# Reading the interface between a minibinder and a MarR-type protein

The target is an HTH marR-type domain-containing protein from an unclassified Aeromicrobium, possibly just one domain of it. Every structure and binding effect described here is a computational prediction, not a measurement.

Target sequence: MEPLGLLPREGAALLVLRSHGELTQARLGHHLGVDANTLVMILKKLESRGLVERRRDPVDRRRHLVGITVEGDDLRSQVDAAVEQVEARLLRRLDEDEMVTLRELLFLVDDVVGRHRRLAEDP

Starting design: SRLRREFLRRYAEVVRRGLSSPDSEERYEAKRELDRLAEDYVRESAPDGDAEEARLLADSLHWRTTERFARADLEHEANQ

The two are predicted to dock like this:
Amino acid sequence: MEPLGLLPREGAALLVLRSHGELTQARLGHHLGVDANTLVMILKKLESRGLVERRRDPVDRRRHLVGITVEGDDLRSQVDAAVEQVEARLLRRLDEDEMVTLRELLFLVDDVVGRHRRLAEDP
Amino acid sequence: SRLRREFLRRYAEVVRRGLSSPDSEERYEAKRELDRLAEDYVRESAPDGDAEEARLLADSLHWRTTERFARADLEHEANQ
């Protein structure tokens, strides 16, 4: 349960939109692996919170594109910060073997280029 | 703890498998397995009073894995 009121699939939608930019509902659903009914429910919640918005597809005016809003990206950033704090707290509780395994896992999922850039910015 | 260590080990194995594939369907299936692993870990941690900690760890990892899998999908789509 996310302390910021997001279910995992709702958070996943924000991550996908942040990474890909605007997508049709069909493509967003494909990336999330959910059916159309589930996606409609996810998008209604995110729209009601102002985290995503739809606009008409300029190429095919019968469709809408879904995009993340400034508020949605801000919430995504707040979740990133909360995750960092959870990780820091958990590292203090792990034994040596668990820390090695967690560090290996975080290396797999961390963007080496992005992490290197962050370290260069922190001098 | 033995439960947490085994959870982390299994999680890493599934993530590694998902990232080794160019096929987004494999990452989707990996994500389903990761969800099941997290549910099991939380449930198995509850008798010791550790369910909240287990949920926090699993949610943290899911967040990072979702972001990483989304980038992998984007990279492979660009090559198509």

The binder has 80 residues and three helices. Helix 1 lies along target residues 94 to 108, pairing arginines with acidic side chains and nonpolar residues with leucines. Helix 2 meets the target's G33 through Y28. Helix 3 runs from the target's R93 to its R27, and midway along it the binder's W63 nestles among the target's G11, L15, R76, V79 and V83 while hydrogen bonding to D80.

Each candidate applies a few replacements to the best design so far, initially this one. Replacement positions always refer to the binder.

## Candidate 1

The replacements are R to Q at position 4, V to A at 15 and E to K at 77. All told, this variant is predicted to bind more weakly and is dropped.

Q4 still touches the target's E98 but cannot form a salt bridge. A15 largely withdraws from the target's L105 and L108, and K77 turns an attraction to the target's R27 into a meeting of like charges. Any of these could contribute.

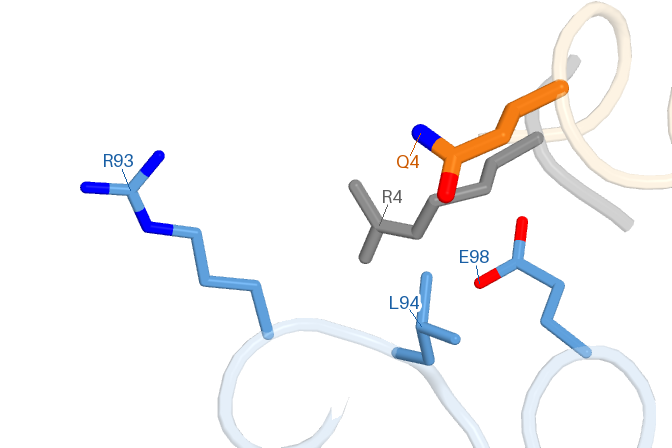
R to Q at position 4 near the target's R93, L94 and E98, with the old side chain gray, the new one orange and target residues blue. Each close-up shows one of several predicted models, with close polar atoms joined by dashes; a bond that most other predictions lack is treated as absent in the text.

## Candidate 2

Assuming the binder acquires S to L at position 24, W to K at 63 and T to N at 66, the complex is expected to be far less stable, so none is kept.

The pose is too uncertain to read new contacts. Binder residues W63 and T66 both lay against the target's L15, and more polar side chains plausibly suit that greasy surface poorly.

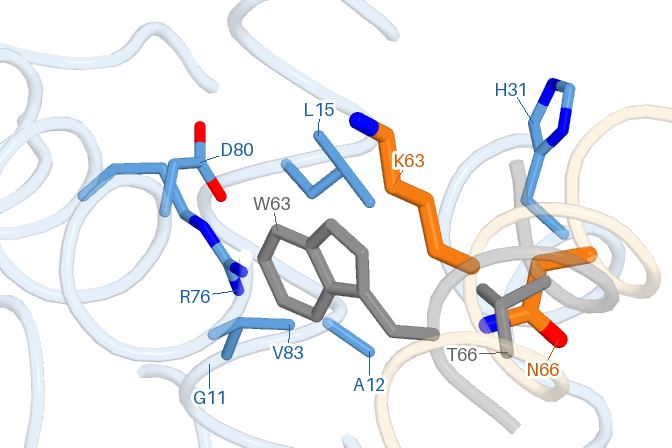
W to K at position 63 and T to N at 66, with the target's A12, L15 and D80.

## Candidate 3

R to K at position 5, Y to M at 28 and A to R at 70, versus the best design so far: far weaker in the prediction, and discarded.

No reliable pose emerges. The original residues met the target's D95, G33 and V16 respectively. A long, charged arginine may fit badly beside V16, but that is conjecture.

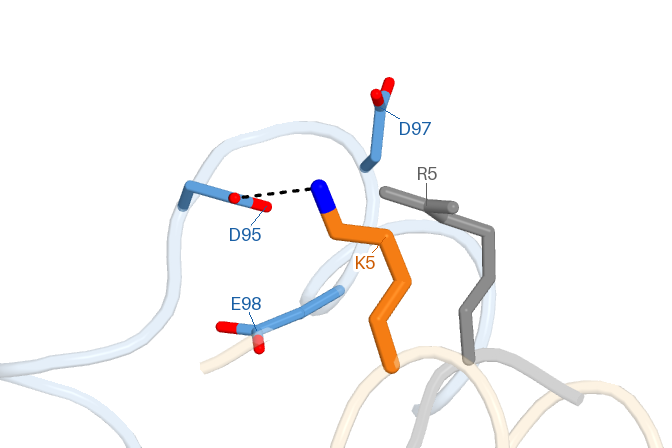
R to K at position 5, with the target's D95, D97 and E98.

## Candidate 4

For R to A at position 9 and S to A at 60, predicted binding is about steady, and the best design so far stands.

Position 9 only grazes the target's T101 in either form. A60 gives up a hydrogen bond to the target's E87, which suggests that bond is dispensable, although new contacts elsewhere may compensate.

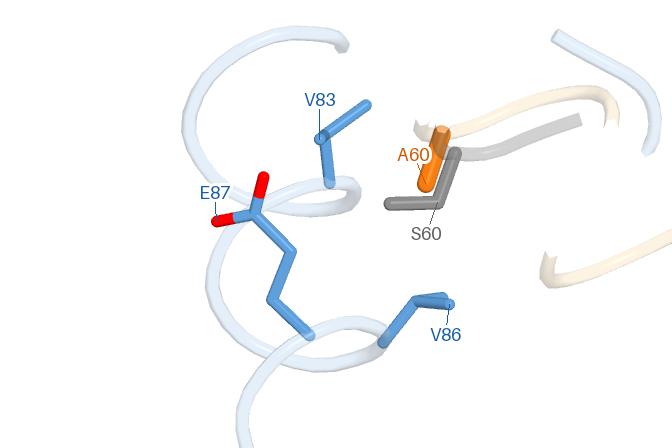
S to A at position 60, with the target's V83, V86 and E87.

## Candidate 5

Together, R to Y at position 64, T to W at 65 and L to T at 74 hurt computed binding and are left behind.

The two aromatic rings find nonpolar company around the target's V109. However, Y64 forfeits the salt bridge to the target's E87, and T74 scarcely reaches its H20. The added bulk apparently does not repay those losses.

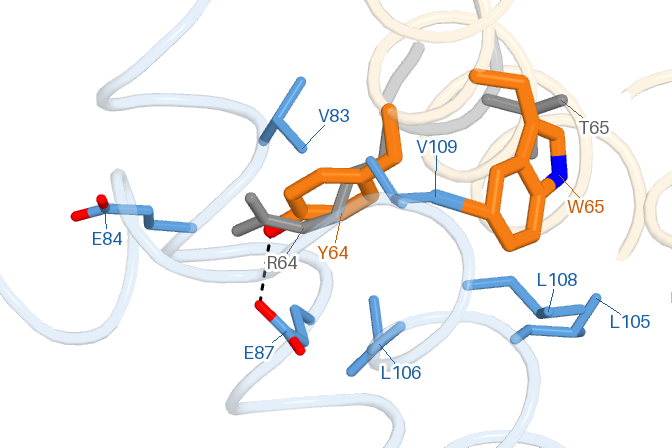
R to Y at position 64 and T to W at 65, with the target's E87, L105, L106 and V109.

## Candidate 6

With R to L at position 68 and A to V at 70, the interface is predicted to bind better. This becomes the best design so far.

Both helix 3 positions keep their partners, the target's V109 and V16 respectively. Leucine puts an uncharged side chain against one valine, and V70 offers more nonpolar surface to the other, a likely benefit. The binder's E25 and K31 also gain hydrogen bonds to the target's H30 and H31.

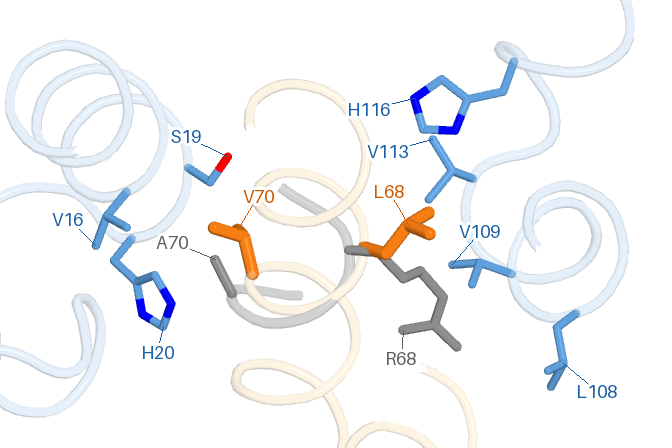
R to L at position 68 and A to V at 70, with the target's V16 and V109.

## Candidate 7

The replacements are S to L at position 24, E to Y at 53 and W to V at 63. Overall, the variant is modelled as binding far more weakly and is rejected.

Y53 trades a salt bridge with the target's R93 for a hydrogen bond to its L90 backbone. V63 retains only the target's L15 and V83 from tryptophan's broad footprint. The pose shifts and helix 2 loses contacts. As in candidate 2, losing the large ring is a likely cause, though both candidates also carry L24.

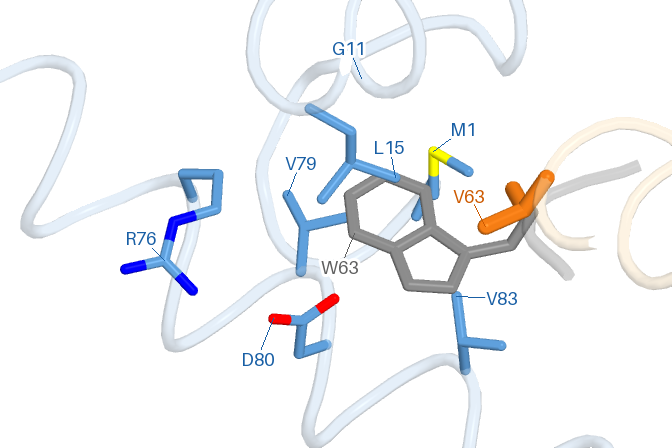
W to V at position 63, with the target's L15, R76, D80 and V83.

## Candidate 8

If the binder takes L to A at position 56, S to M at 60 and E to Q at 67, the complex is expected to be more stable. All three are carried forward.

A56 eases away from the target's V86, while the longer M60 settles against its E87 and L90. Q67 keeps contact with the target's L15 but no longer holds a negative charge near its D80. Better filling and relieved repulsion are both plausible contributors.

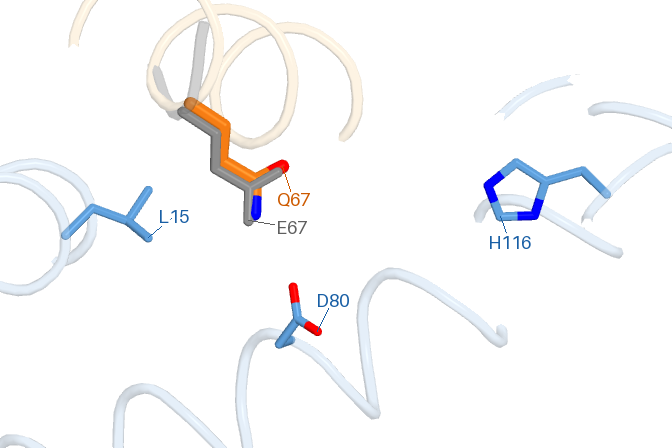
E to Q at position 67, with the target's L15 and D80.

## Candidate 9

S to T at position 1, Y to T at 28 and E to K at 53, against the best design so far: predicted to be far weaker, and not retained.

T1 loses the backbone hydrogen bond to the target's E98, T28 leaves its H30 and G33, and K53 cannot pair with its R93. The pose shifts, perhaps because three separate attachments loosen at once.

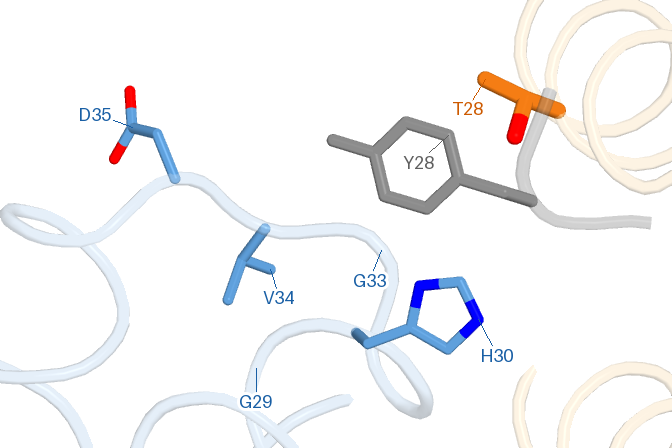
Y to T at position 28, with the target's H30, G33 and V34.

## Candidate 10

For L to F at position 8, V to A at 70 and R to T at 71, computed binding is lower, so the candidate is set aside.

F8 spreads across the target's L94, E98, T101 and L102, and T71 reaches its V112. Yet A70 lets go of the target's V16, and M60 slips off the target's L90. These nonpolar losses may outweigh the gains.

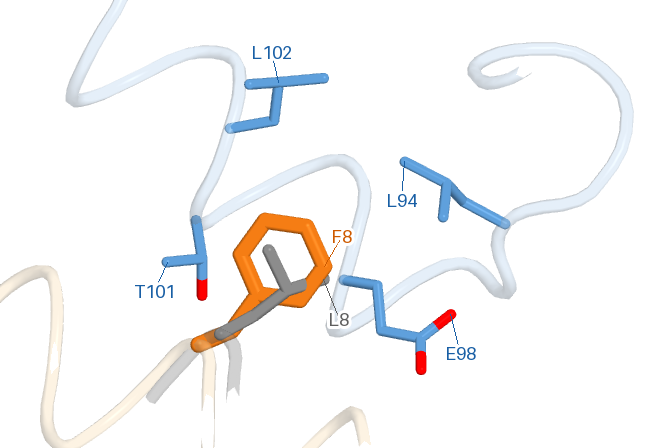
L to F at position 8, with the target's L94, E98, T101 and L102.

## Candidate 11

In combination, S to A at position 1, S to N at 24 and E to L at 25 greatly hurt predicted binding and go no further.

Hydrogen bonds from position 1 to the target's E98 and from position 25 to its H30 disappear. Position 24 merely brushes the target's H30 before and after. Such modest changes do not fully explain so large a drop.

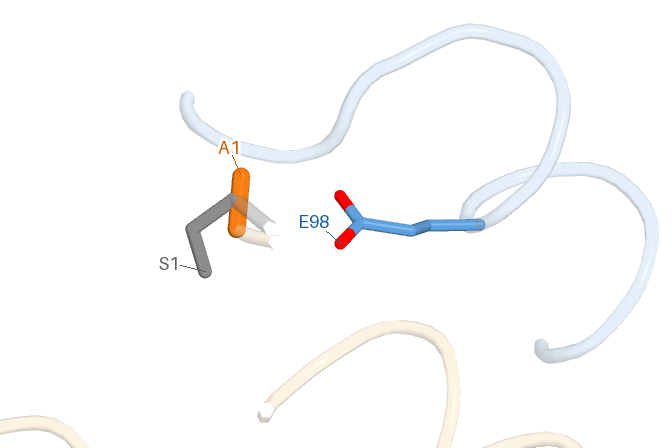
S to A at position 1, with the target's E98.

## Candidate 12

With R to F at position 4, R to Y at 16 and D to L at 59, the modelled interface binds far worse. The best design so far is unchanged.

F4 stays against the target's L94 and E98, and L59 meets its E2. But salt bridges to the target's E98 and E104 vanish, and other helix 1 contacts loosen. Removing two positive charges from beside this acidic stretch may be too much.

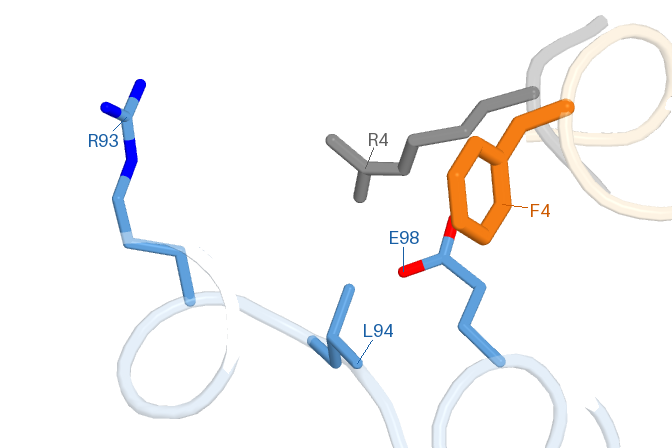
R to F at position 4, with the target's R93, L94 and E98.

## Candidate 13

The replacements are E to D at position 25 and D to L at 48. On balance, the variant is predicted to bind about as before and is not adopted.

The shorter D25 preserves the hydrogen bond to the target's H30, and position 48 has no lasting contact in either form.

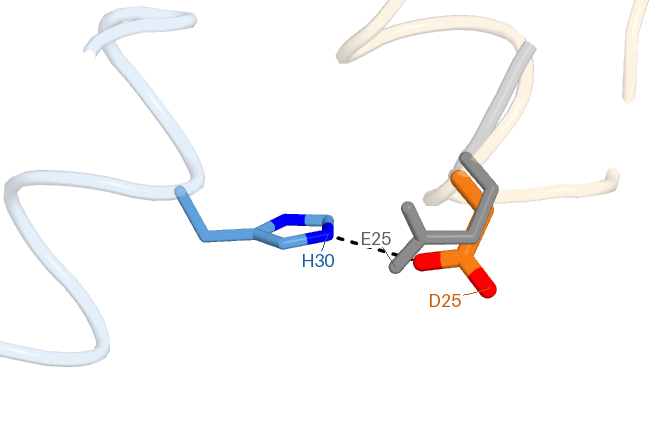
E to D at position 25, with the target's H30.

## Candidate 14

Given E to D at position 25, D to A at 35 and A to V at 72, the complex is expected to be more stable. It becomes the best design so far.

D25 again bonds to the target's H30. A35 surrenders a salt bridge with the target's R9, V72 makes no lasting contact, and the binder's L74 gains the target's S19. The contacts do not clearly explain the improvement, though candidate 13 points toward positions 35 and 72.

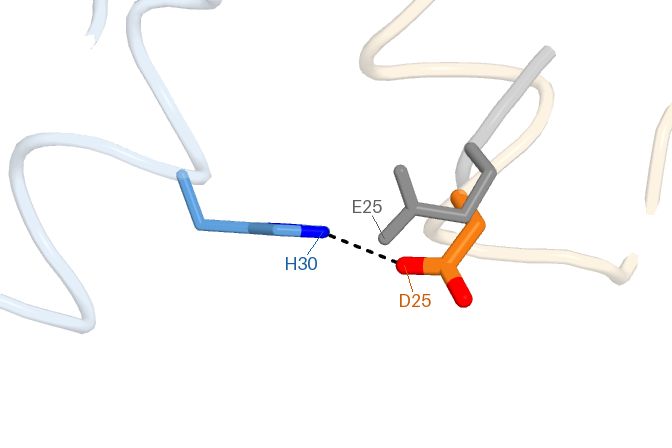
E to D at position 25, beside the target's H30.

## Candidate 15

L to K at position 8 and E to K at 77, compared with the best design so far: weaker as computed, and dropped.

K8 exchanges contact with the target's T101 for a salt bridge to its E98, while neighbouring binder residues lose contacts. K77 abandons the target's R27 and H31. Both candidates with K77 fare worse, consistent with a preference for an acid there.

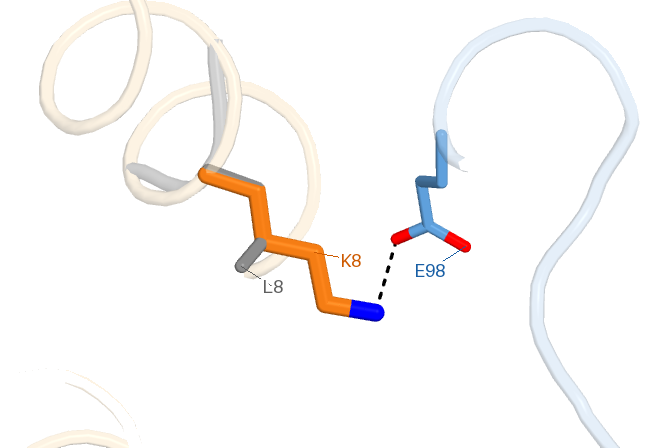
L to K at position 8 near the target's E98, with the old binder laid onto the new pose.

## Candidate 16

For L to F at position 8, D to N at 25 and D to N at 59, predicted binding is roughly level, and nothing is carried forward.

F8 again broadens its contact, reaching the target's L102, and N59 removes a like charge near its E2. N25 loses the bond to the target's H30, but the binder's S24 takes it up. Phenylalanine thus seems tolerable, which casts suspicion on the other replacements in candidate 10.

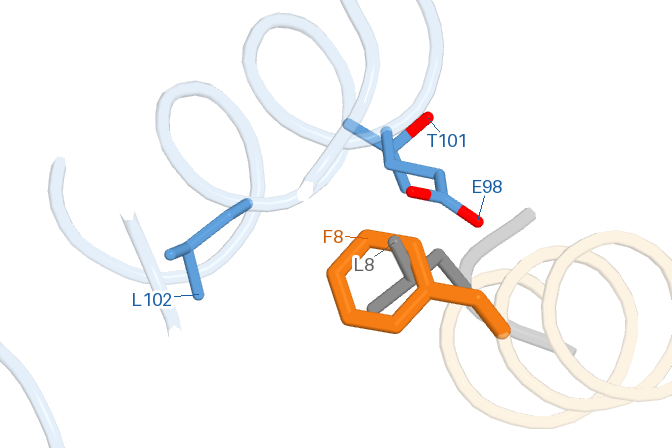
L to F at position 8, with the target's E98, T101 and L102.

## Candidate 17

Together, R to P at position 4, A to D at 56 and L to F at 61 neither help nor hurt modelled binding appreciably, and are not kept.

P4 leaves the target's L94 and E98, but the binder's L3 steps in at E98. D56 forms a salt bridge with the target's R89, and F61 makes only glancing contact. R4 therefore looks replaceable when other contacts compensate.

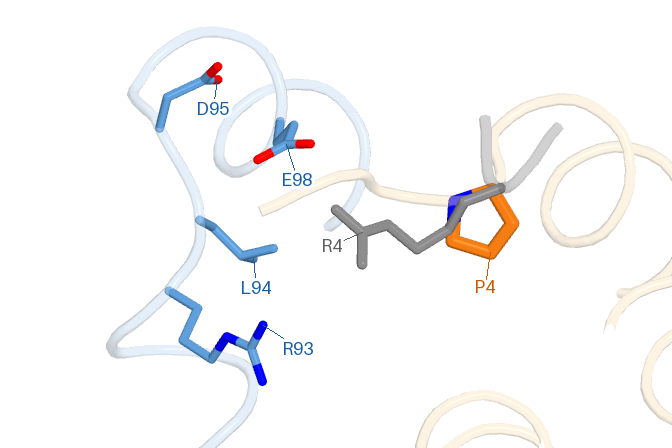
R to P at position 4, with the target's R93, L94, D95 and E98.

## What this target wants from a binder

The best design overall is candidate 14, which combines the replacements from candidates 6, 8 and 14. It is predicted to bind far better than the start, with a confidently modelled interface.

Final design: SRLRREFLRRYAEVVRRGLSSPDSDERYEAKRELARLAEDYVRESAPDGDAEEARALADMLHWRTTQLFVRVDLEHEANQ

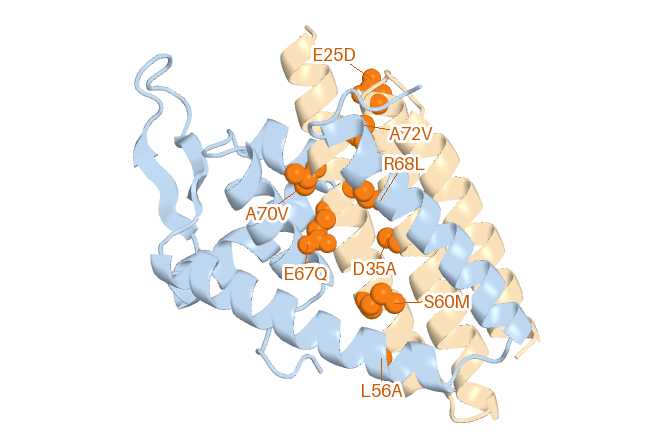
The whole final complex, with the target pale blue, the binder pale orange and side chains that differ from the start as orange spheres.

Because replacements came in groups, individual preferences are inferences. The predictions favor helix 3 as the main contact surface, with a large aromatic, W63, beside the target's L15 and V83. Around it they favor nonpolar M60, L68, V70 and L74, facing the target's L90, V109, V16 and H20 respectively. They also favor a positive R64 near the target's D80 and E87, a neutral Q67 that hydrogen bonds to D80, and an acidic E77 opposite the target's R27.

On helix 1, the predictions favor positive charge toward the target's acidic D95 and E98, with leucine or phenylalanine at position 8. On helix 2, they favor the Y28 ring against the target's G33 and a hydrogen-bonding partner for its H30 at position 24 or 25.

They argue against shrinking positions 28, 63 or 70, placing like charges beside the target's R27 or D80, and removing several polar attachments with nothing to take their place.